# Mutating a minibinder against uracil-DNA glycosylase

The target is a bacterial uracil-DNA glycosylase.

Target sequence: MPLSQLARQHIPNNDWNEFLESQWQSQPFQRLLSALEERHLQGENILPPPPLWLNAFALTKLAKVKVVIIGQDPYMHPGQAMGLSFSVPQGVKVPPSLNNIYKQLEAEFGGERPAHGDLSHWAEQGVFLLNASLTVAEAQAGSHLKLGWLAFTQATLEYLNQERDGIVFLAWGAFAQKLCKDIDQSKHKVIATTHPSPLGARRPSKEAPAFLGSNCFTQTNDWLKAQDQAPIEWLPEPSQYSLI

Starting binder sequence: MDFRALSKEELLAALEEIDRNGESYQAWFDHGEEIVDALEKHDPDVTEDSLTEDESFEGLGVQFIIKVLER

In silico complex, binder last:
Amino acid sequence: MPLSQLARQHIPNNDWNEFLESQWQSQPFQRLLSALEERHLQGENILPPPPLWLNAFALTKLAKVKVVIIGQDPYMHPGQAMGLSFSVPQGVKVPPSLNNIYKQLEAEFGGERPAHGDLSHWAEQGVFLLNASLTVAEAQAGSHLKLGWLAFTQATLEYLNQERDGIVFLAWGAFAQKLCKDIDQSKHKVIATTHPSPLGARRPSKEAPAFLGSNCFTQTNDWLKAQDQAPIEWLPEPSQYSLI
Amino acid sequence: MDFRALSKEELLAALEEIDRNGESYQAWFDHGEEIVDALEKHDPDVTEDSLTEDESFEGLGVQFIIKVLER
């Protein structure tokens, strides 16, 4: 079965459907799918598996998006990427960036760091965990960043920008900050910090304060409350078992 | 291995061997904070501003650090 056919079967039946169908039928997206199929036929192992490419859209309905967190590309070893930026399945070791995210959450709210890196419970609360590239070649970081995913991701952010009000965009690092530059800040909130990676989290960049010490999660919840929206439970009680 | 205890030359050699063995991603995944601690000892001015737009934080940590140490 072609990768595109398998991925199309997983376009969610929710309020993202009109947008996703229009993107899927577009010529740029069809060129992207053709490029991915060609790489697959040449032996490239494309991650995550196609059923997970649109997982962020499946788990966070358009009308329910409260927060957007933008990653760059998926984790590049089998079994790590799950279609949600920064998230790894239960049983996988927490990655360095997510470990720093948990460190910052502990600093802001207290409590214990989670034992796992599965962020599905954030997505279920309205945290849209989007990567700029939804695929990557195994062991080749950044390998799909120029295939056409960026146009899709930019269209996704613009759709949120126009169709919604009251969203917080957490722009961690220069790459995410650039993607958020056209967000209408009369309607939405953009909170910029450096990237949570050990390389970025500890020191300010030219453009943004350091991720560690930023209070970005508190600022997010304060802004949501000011909009009469429920805050995000970033460090919830142990979640119920949820396997796909 | 305690990356924090290595000299700059020892750190570069250790990371180059890890990269030659195809272990860069796993070493970053397992030890990235310790490796950055070691880098900061020898080059305290490195920030995310040193990365190009084409580099991915999730995949290039060890290889980026090798690049910085070689300059």
């Amino acid at each position: 079965m072609p990768l595109s056919q398998l991925a199309r079967q997983h376009i969610p039946n929710n309020d993202w459907n009109e947008f996703l169908e229009s993107q899927w039928q577009s010529q740029p997206f069809q060129r992207l799918l053709s490029a991915l199929e060609e790489r697959h036929l040449q032996g490239e192992n494309i991650l995550p598996p196609p059923p997970l490419w649109l997982n962020a859209f499946a788990l966070t309905k358009l009308a329910k998006v409260k927060v957007v967190i933008i990653g760059q590309d998926p984790y590049m070893h089998p079994g790590q990427a799950m279609g949600l930026s920064f998230s790894v399945p239960q049983g996988v070791k927490v990655p360095p960036s997510l470990n720093n995210i948990y460190k910052q959450l502990e600093a802001e709210f207290g409590g214990e760091r989670p034992a796992h890196g599965d962020l599905s419970h954030w997505a279920e609360q309205g945290v849209f965990l989007l990567n700029a590239s939804l695929t990557v070649a195994e062991a080749q970081a950044g390998s799909h960043l120029k295939l056409g995913w960026l146009a899709f991701t930019q269209a996704t952010l613009e759709y949120l920008n126009q169709e919604r009000d009251g969203i917080v965009f957490l722009a961690w690092g220069a790459f995410a900050q650039k993607l958020c530059k056209d967000i209408d800040q009369s309607k939405h909130k953009v909170i910029a910090t450096t990237h949570p990676s050990p390389l970025g989290a500890r020191r300010p960049s030219k453009e943004a304060p350091a991720f560690l010490g930023s209070n970005c999660f508190t600022q997010t919840n304060d802004w949501l409350k000011a909009q009469d929206q429920a805050p995000i439970e970033w460090l919830p009680e142990p979640s119920q078992y949820s396997l796909i | 291995m305690d990356f924090r205890a290595l000299s700059k030359e020892e750190l570069l050699a250790a990371l180059e061997e890890i990269d030659r063995n195809g272990e860069s991603y796993q070493a970053w995944f397992d030890h990235g904070e310790e490796i950055v601690d070691a880098l900061e000892k020898h080059d305290p001015d490195v920030t995310e501003d040193s990365l190009t737009e084409d580099e991915s934080f999730e995949g290039l940590g060890v290889q980026f650090i090798i690049k910085v140490l070689e300059r």

Every structure and outcome here is a computer prediction, with nothing measured at the bench.

## Ser56 to Phe

We begin in the binder's long loop by changing Ser56 to Phe, and the candidate ranks higher. Serine hydrogen-bonds to the target's Asp73, whereas phenylalanine lies against target Gln72 and makes a backbone hydrogen bond with it. Next door, binder Phe57 moves from the target's His195 to Asp73 and Gly142. This new fit apparently outweighs the loss of salt bridges to target Lys146 and Lys178, and the candidate becomes our incumbent, the design to beat.

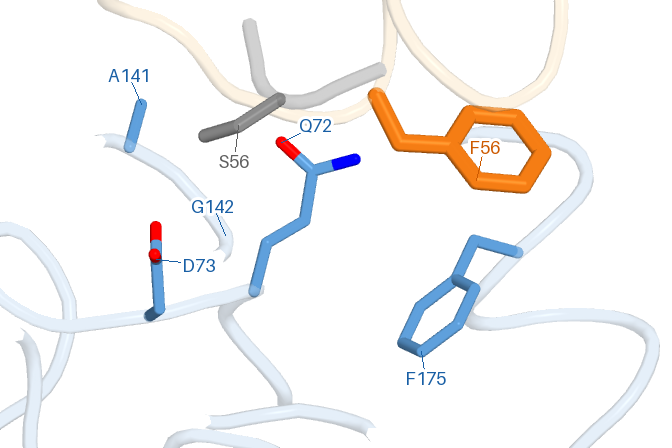
Ser56 to Phe, with the old side chain gray, the new one orange, and target residues including Gln72 and Asp73 blue. Only one of the repeated predictions is pictured each time, with dashes for its possible hydrogen bonds; only those that persist from model to model count as bonds in the text.

## Ile65 to Val

In helix 3, changing Ile65 to Val leaves the ranking about where it was. Isoleucine rests on the target's Leu199, which the shorter valine hardly reaches, so this particular contact seems to matter little. The incumbent keeps isoleucine.

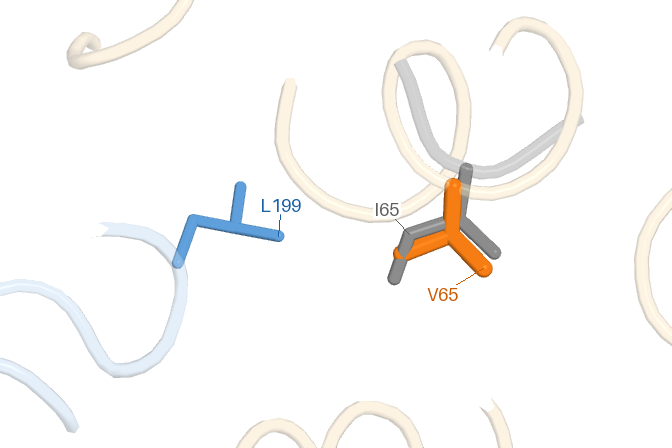
Ile65 to Val beside target Leu199.

## Leu39 to Trp

With Leu39 to Trp in helix 2, the modelled interaction gets weaker. Leucine only grazes the target's Leu199, while tryptophan packs against it, and binder Val46 gains a backbone hydrogen bond to target Arg203. These added contacts do not explain the decline. Leu39 stays.

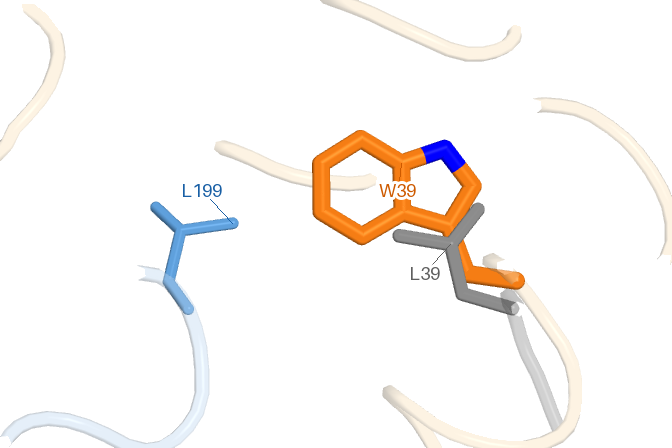
Leu39 to Trp beside target Leu199.

## Glu40 to Ala, Asp45 to Tyr, Phe56 to His

This candidate combines Glu40 to Ala in helix 2 with Asp45 to Tyr and Phe56 to His in the loop, and it ranks far lower. Alanine gives up glutamate's packing and salt bridge with the target's Arg202. Histidine loses phenylalanine's hold on target Gln72, while position 45 only skims target Arg203 in either form. Either loss could be responsible, and we keep the incumbent.

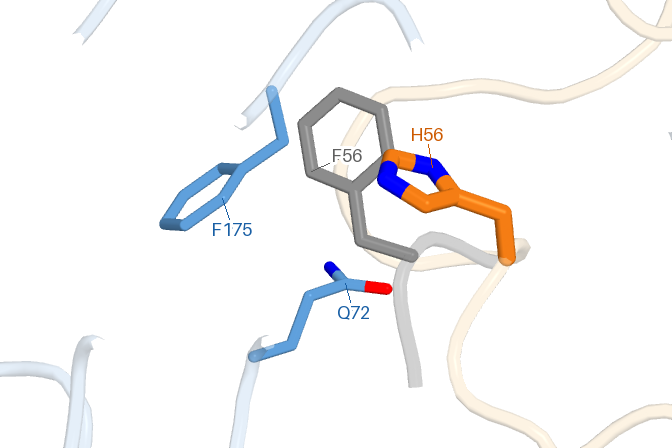
Phe56 to His with target Gln72 and Phe175.

## Trp28 to Leu, Val36 to Tyr, Asp49 to Gln, Phe64 to Ile

Next come Trp28 to Leu and Val36 to Tyr in helix 2, Asp49 to Gln in the loop, and Phe64 to Ile in helix 3. The calculation strongly disfavors the set.

In the incumbent, Trp28, Val36 and Phe64 together cover the target's hydrophobic Pro96, Pro198 and Leu199, and binder Asp49 hydrogen-bonds to the backbone of target Lys206. Reshaping so much of that surface plausibly spoils the fit, but the candidate cannot be placed reliably, so its contacts are unknown. Nothing carries forward.

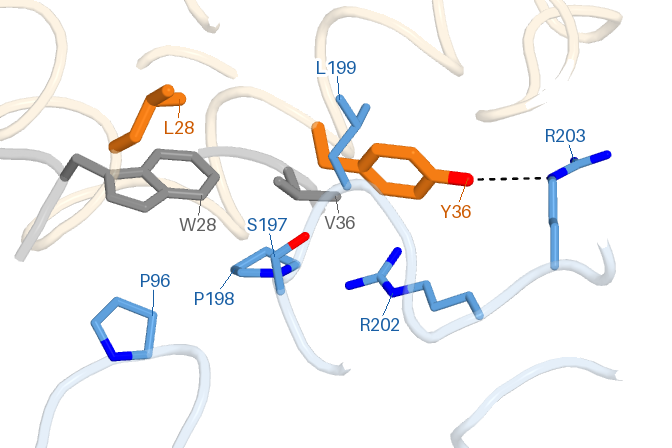
Val36 to Tyr and Trp28 to Leu, with target residues including Pro96, Pro198 and Leu199.

## Phe29 to Leu, Glu33 to Ser, Val36 to Leu

Within helix 2, Phe29 to Leu, Glu33 to Ser and Val36 to Leu together rank far lower. The incumbent's Phe29 nestles among target Tyr75, Gln80, Lys93 and Pro95, its Glu33 pairs with target Lys103, and its Val36 meets target Pro198, Leu199 and Arg202. Again no trustworthy arrangement emerges, and the incumbent stands. This candidate and the previous one both enlarge Val36, which hints at limited room there without proving it.

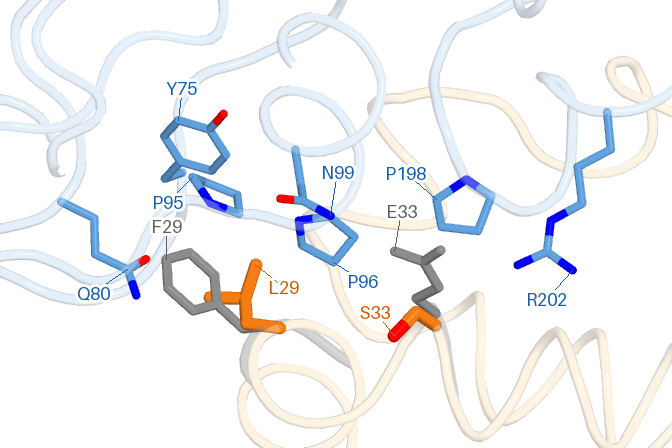
Phe29 to Leu and Glu33 to Ser, overlaid on the incumbent's pose near target Tyr75, Pro95 and Arg202.

## Phe56 to Glu

Back in the loop, Phe56 to Glu is disfavored by the calculation. The packing and backbone hydrogen bond with the target's Gln72 disappear, and glutamate bonds instead to the backbone of target Phe175. Binder Glu53 also regains its salt bridge to target Lys178. These polar gains seem not to repay what is lost at Gln72, so phenylalanine remains.

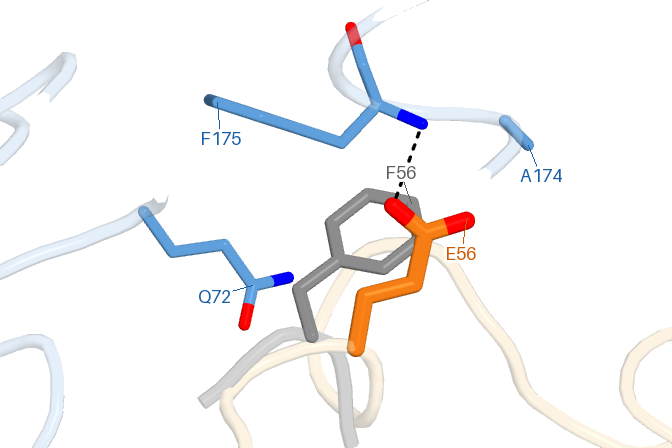
Phe56 to Glu with target Gln72, Ala174 and Phe175.

## Phe29 to Met, Asp43 to His, Thr52 to Glu

Now we take Phe29 to Met in helix 2 with Asp43 to His and Thr52 to Glu in the loop, and the modelled interaction gets stronger. Methionine keeps the target's Pro95 and adds Pro96, letting go of Tyr75, Gln80 and Lys93. Binder positions 43 and 52 have no lasting target contact before or after, though Glu53 recovers its salt bridge to target Lys178.

A flexible, nonpolar chain may suit the prolines, but we cannot credit any single mutation. All three enter the new incumbent.

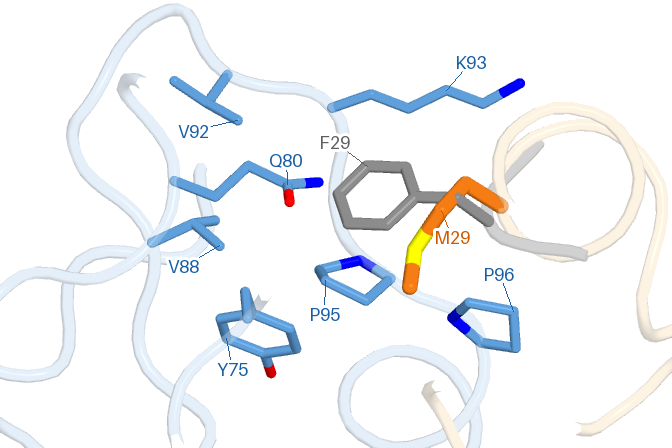
Phe29 to Met among target residues including Tyr75, Lys93, Pro95 and Pro96.

## Glu48 to Met, Glu53 to Trp, Phe56 to Leu, Glu58 to Gln

The loop mutations Glu48 to Met, Glu53 to Trp, Phe56 to Leu and Glu58 to Gln make the modelled interaction much weaker. Each glutamate has polar partners on the target: the backbone of Ala174 and His195 for Glu48, Lys178 for Glu53, and Ser97 for Glu58. All of these links vanish. Methionine and leucine settle on target Leu199, tryptophan finds no stable partner, and glutamine makes only glancing contacts. The loop probably loses the directional bonds that position it, and we retain the incumbent.

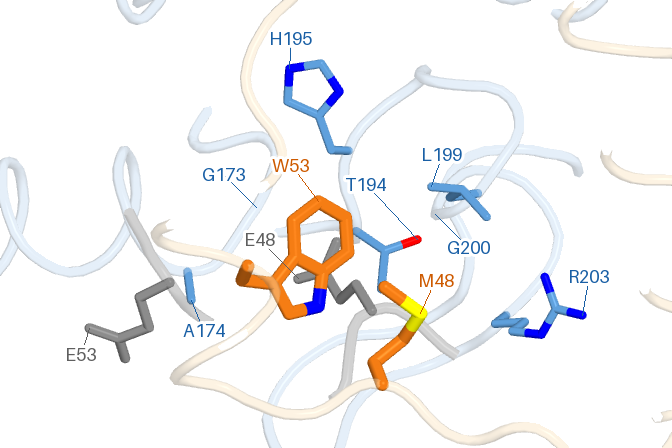
Glu48 to Met and Glu53 to Trp, with target residues including Ala174, His195 and Leu199.

## Gln26 to Ala

Changing Gln26 to Ala in helix 2 makes no appreciable difference to the ranking. Glutamine merely brushes the target's His77 and alanine makes no persistent contact, so there seems little to lose. The incumbent is unchanged.

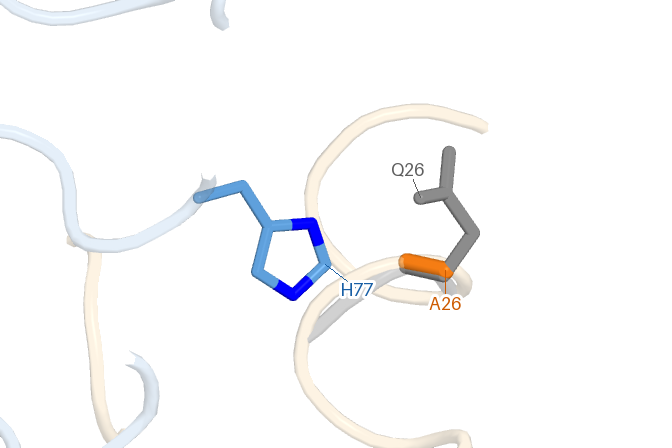
Gln26 to Ala near target His77.

## Asp49 to Glu, Leu51 to Val, Asp54 to Ile, Phe57 to Ser

A candidate carrying Asp49 to Glu, Leu51 to Val, Asp54 to Ile and Phe57 to Ser, all in the loop, ranks lower. Asp49 fits against the target's Ser205 and Lys206 and bonds to the latter's backbone. Glutamate, with the same charge but a longer reach, loses that hold here. The other mutated residues touch the target only lightly in the incumbent, but binder Glu53 also parts from target Lys178. The lost polar contacts may account for the drop, and the set is discarded.

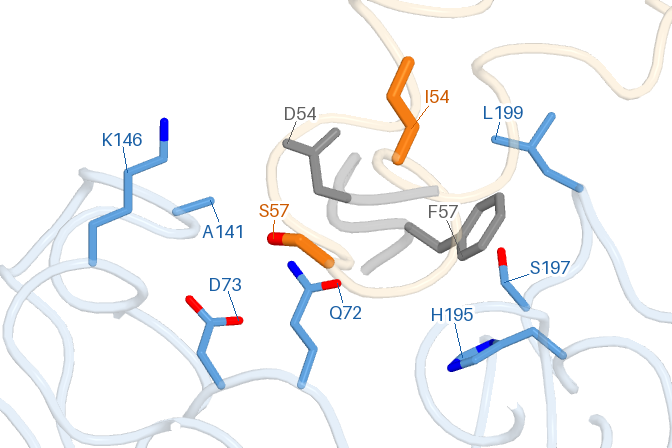
Phe57 to Ser and Asp54 to Ile, with target residues including Gln72, Asp73 and Lys146.

## Asp54 to Glu, Phe56 to Thr, Leu60 to Lys, Gly61 to Glu

Here Asp54 to Glu, Phe56 to Thr and Leu60 to Lys in the loop accompany Gly61 to Glu in helix 3. The candidate ranks about level with the incumbent, which stays.

Phe56 only grazes the target's Gln72 in this incumbent, whereas threonine packs against Gln72, Leu145 and Phe175. Binder position 60 keeps its contact with target Ala141, Glu61 reaches target Leu199, and position 54 loses only faint contacts. Binder Glu58 trades a hydrogen bond to target Ser97 for one to His195, and the Glu53 salt bridge goes. Gains and losses may simply cancel.

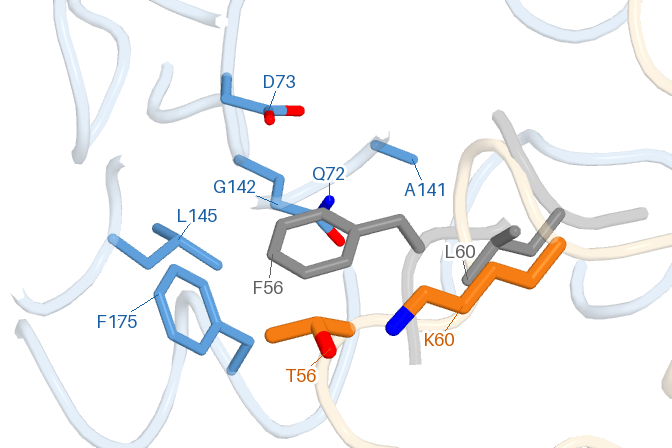
Phe56 to Thr and Leu60 to Lys, with target residues including Gln72, Ala141, Leu145 and Phe175.

## Asp49 to Glu, Glu58 to Val, Ile65 to Val

Combining Asp49 to Glu and Glu58 to Val in the loop with Ile65 to Val in helix 3 is heavily disfavored by the calculation. This time Glu49 preserves the bond to the backbone of target Lys206, and Val65, again drawing back from target Leu199, made little difference alone. Suspicion therefore falls on binder position 58, where valine loses glutamate's hydrogen bonding to target Ser97 and its packing against Tyr75. That remains an inference, since the mutation is not tested alone. The incumbent holds.

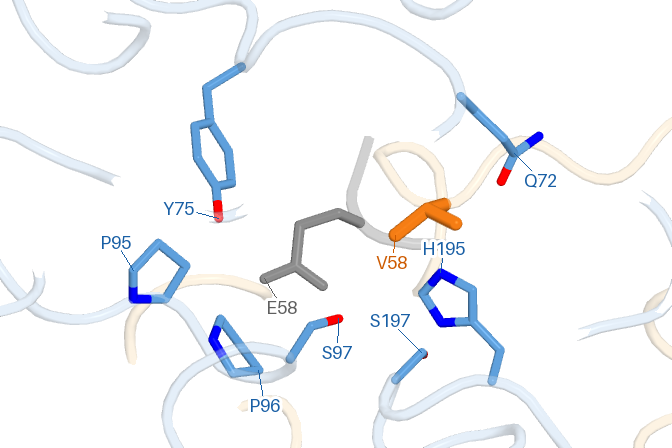
Glu58 to Val, with target residues including Tyr75, Ser97 and His195.

## Tyr25 to Thr, Asp54 to Ser, Phe57 to Ile, Gly59 to Met

With Tyr25 to Thr in helix 2, plus Asp54 to Ser, Phe57 to Ile and Gly59 to Met in the loop, the modelled interaction gets far weaker. Tyrosine spans the target's Met76, His77 and Gln80, hydrogen-bonding to Gln80 and the Met76 backbone. The shorter threonine reaches only His77, and binder Glu33 and Val36 lose touch with target Arg202.

Binder Ser54 has no regular partner, while Ile57 gains packing around target His195 and Met59 against target Asp73 and Ala141. These loop gains seem unable to offset a loosened helix 2, and we keep none of the mutations.

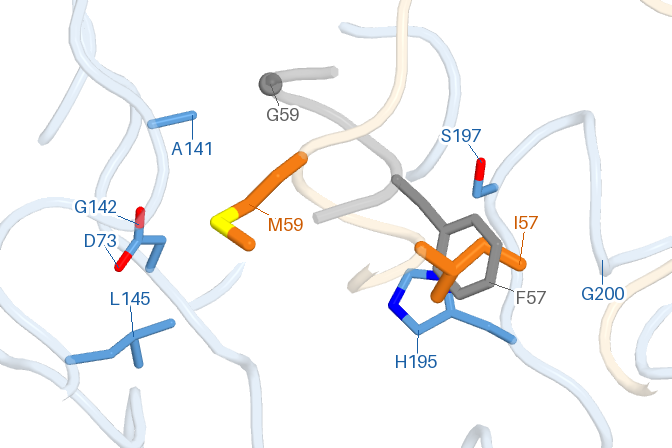
Phe57 to Ile and Gly59 to Met, with target residues including Asp73, Ala141, His195 and Ser197.

## Gly32 to Ser, Glu40 to Trp, Gly61 to Leu, Phe64 to Trp

Gly32 to Ser and Glu40 to Trp in helix 2, joined by Gly61 to Leu and Phe64 to Trp in helix 3, are favored by the calculation. Where the glycines scarcely reach the target, Ser32 now meets its Pro96 and Pro198, and Leu61 its Leu199. Binder Trp64 keeps phenylalanine's contact with that same leucine. Trp40 gives up the salt bridge to target Arg202 but lies against both Arg202 and Arg203, and a broad aromatic ring is a common partner for arginine.

Filling these gaps plausibly helps, although binder Trp28 loses some packing and the individual contributions are unresolved. This candidate becomes the incumbent.

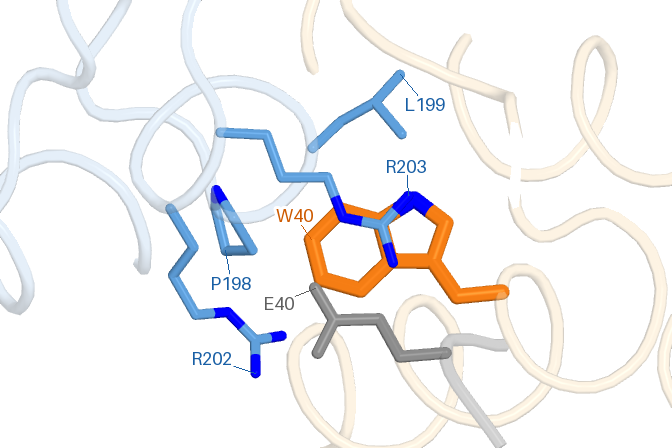
Glu40 to Trp with target Pro198, Leu199, Arg202 and Arg203.

## What this target wants from a binder

That incumbent is the best design overall and ranks far higher than the start, with a confidently predicted interface. It carries Phe29 to Met, Gly32 to Ser, Glu40 to Trp, Asp43 to His, Thr52 to Glu, Ser56 to Phe, Gly61 to Leu and Phe64 to Trp.

Final binder sequence: MDFRALSKEELLAALEEIDRNGESYQAWMDHSEEIVDALWKHHPDVTEDSLEEDEFFEGLLVQWIIKVLER

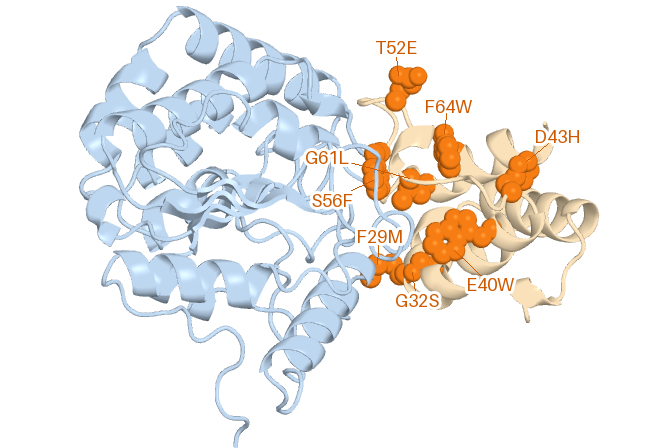
The final complex, with the target pale blue, the binder pale orange, and side chains that differ from the start as orange spheres.

The predictions favor a close, mostly nonpolar cover over the target's Pro95, Pro96, Pro198 and Leu199, supplied by binder Trp28, Met29, Ser32, Val36, Leu51, Leu61 and Trp64. Along helix 2, the favored design also keeps the long, hydrogen-bonding Tyr25 against target Gln80 and lays Trp40 on the target's arginines. Its acidic Asp30, Glu33 and Asp37 pair with target Lys93, Lys103 and Arg202, respectively.

In the loop, the predictions favor keeping acidic hydrogen-bond acceptors: binder Glu48 and Asp49 for the backbone of target His195 and Lys206, and binder Glu58 for target Ser97. At binder position 56, near target Gln72, they prefer phenylalanine to serine or glutamate, though threonine is tolerated in one combination.

They disfavor tryptophan at binder position 39, along with combinations that strip the loop's glutamates, shorten Tyr25 or enlarge Val36, although those combinations leave individual blame uncertain. An extra salt bridge or hydrophobic contact does not by itself ensure a higher rank. What the predictions favor is added packing that leaves the hydrogen bonding of binder Tyr25, Glu48, Asp49 and Glu58 largely in place.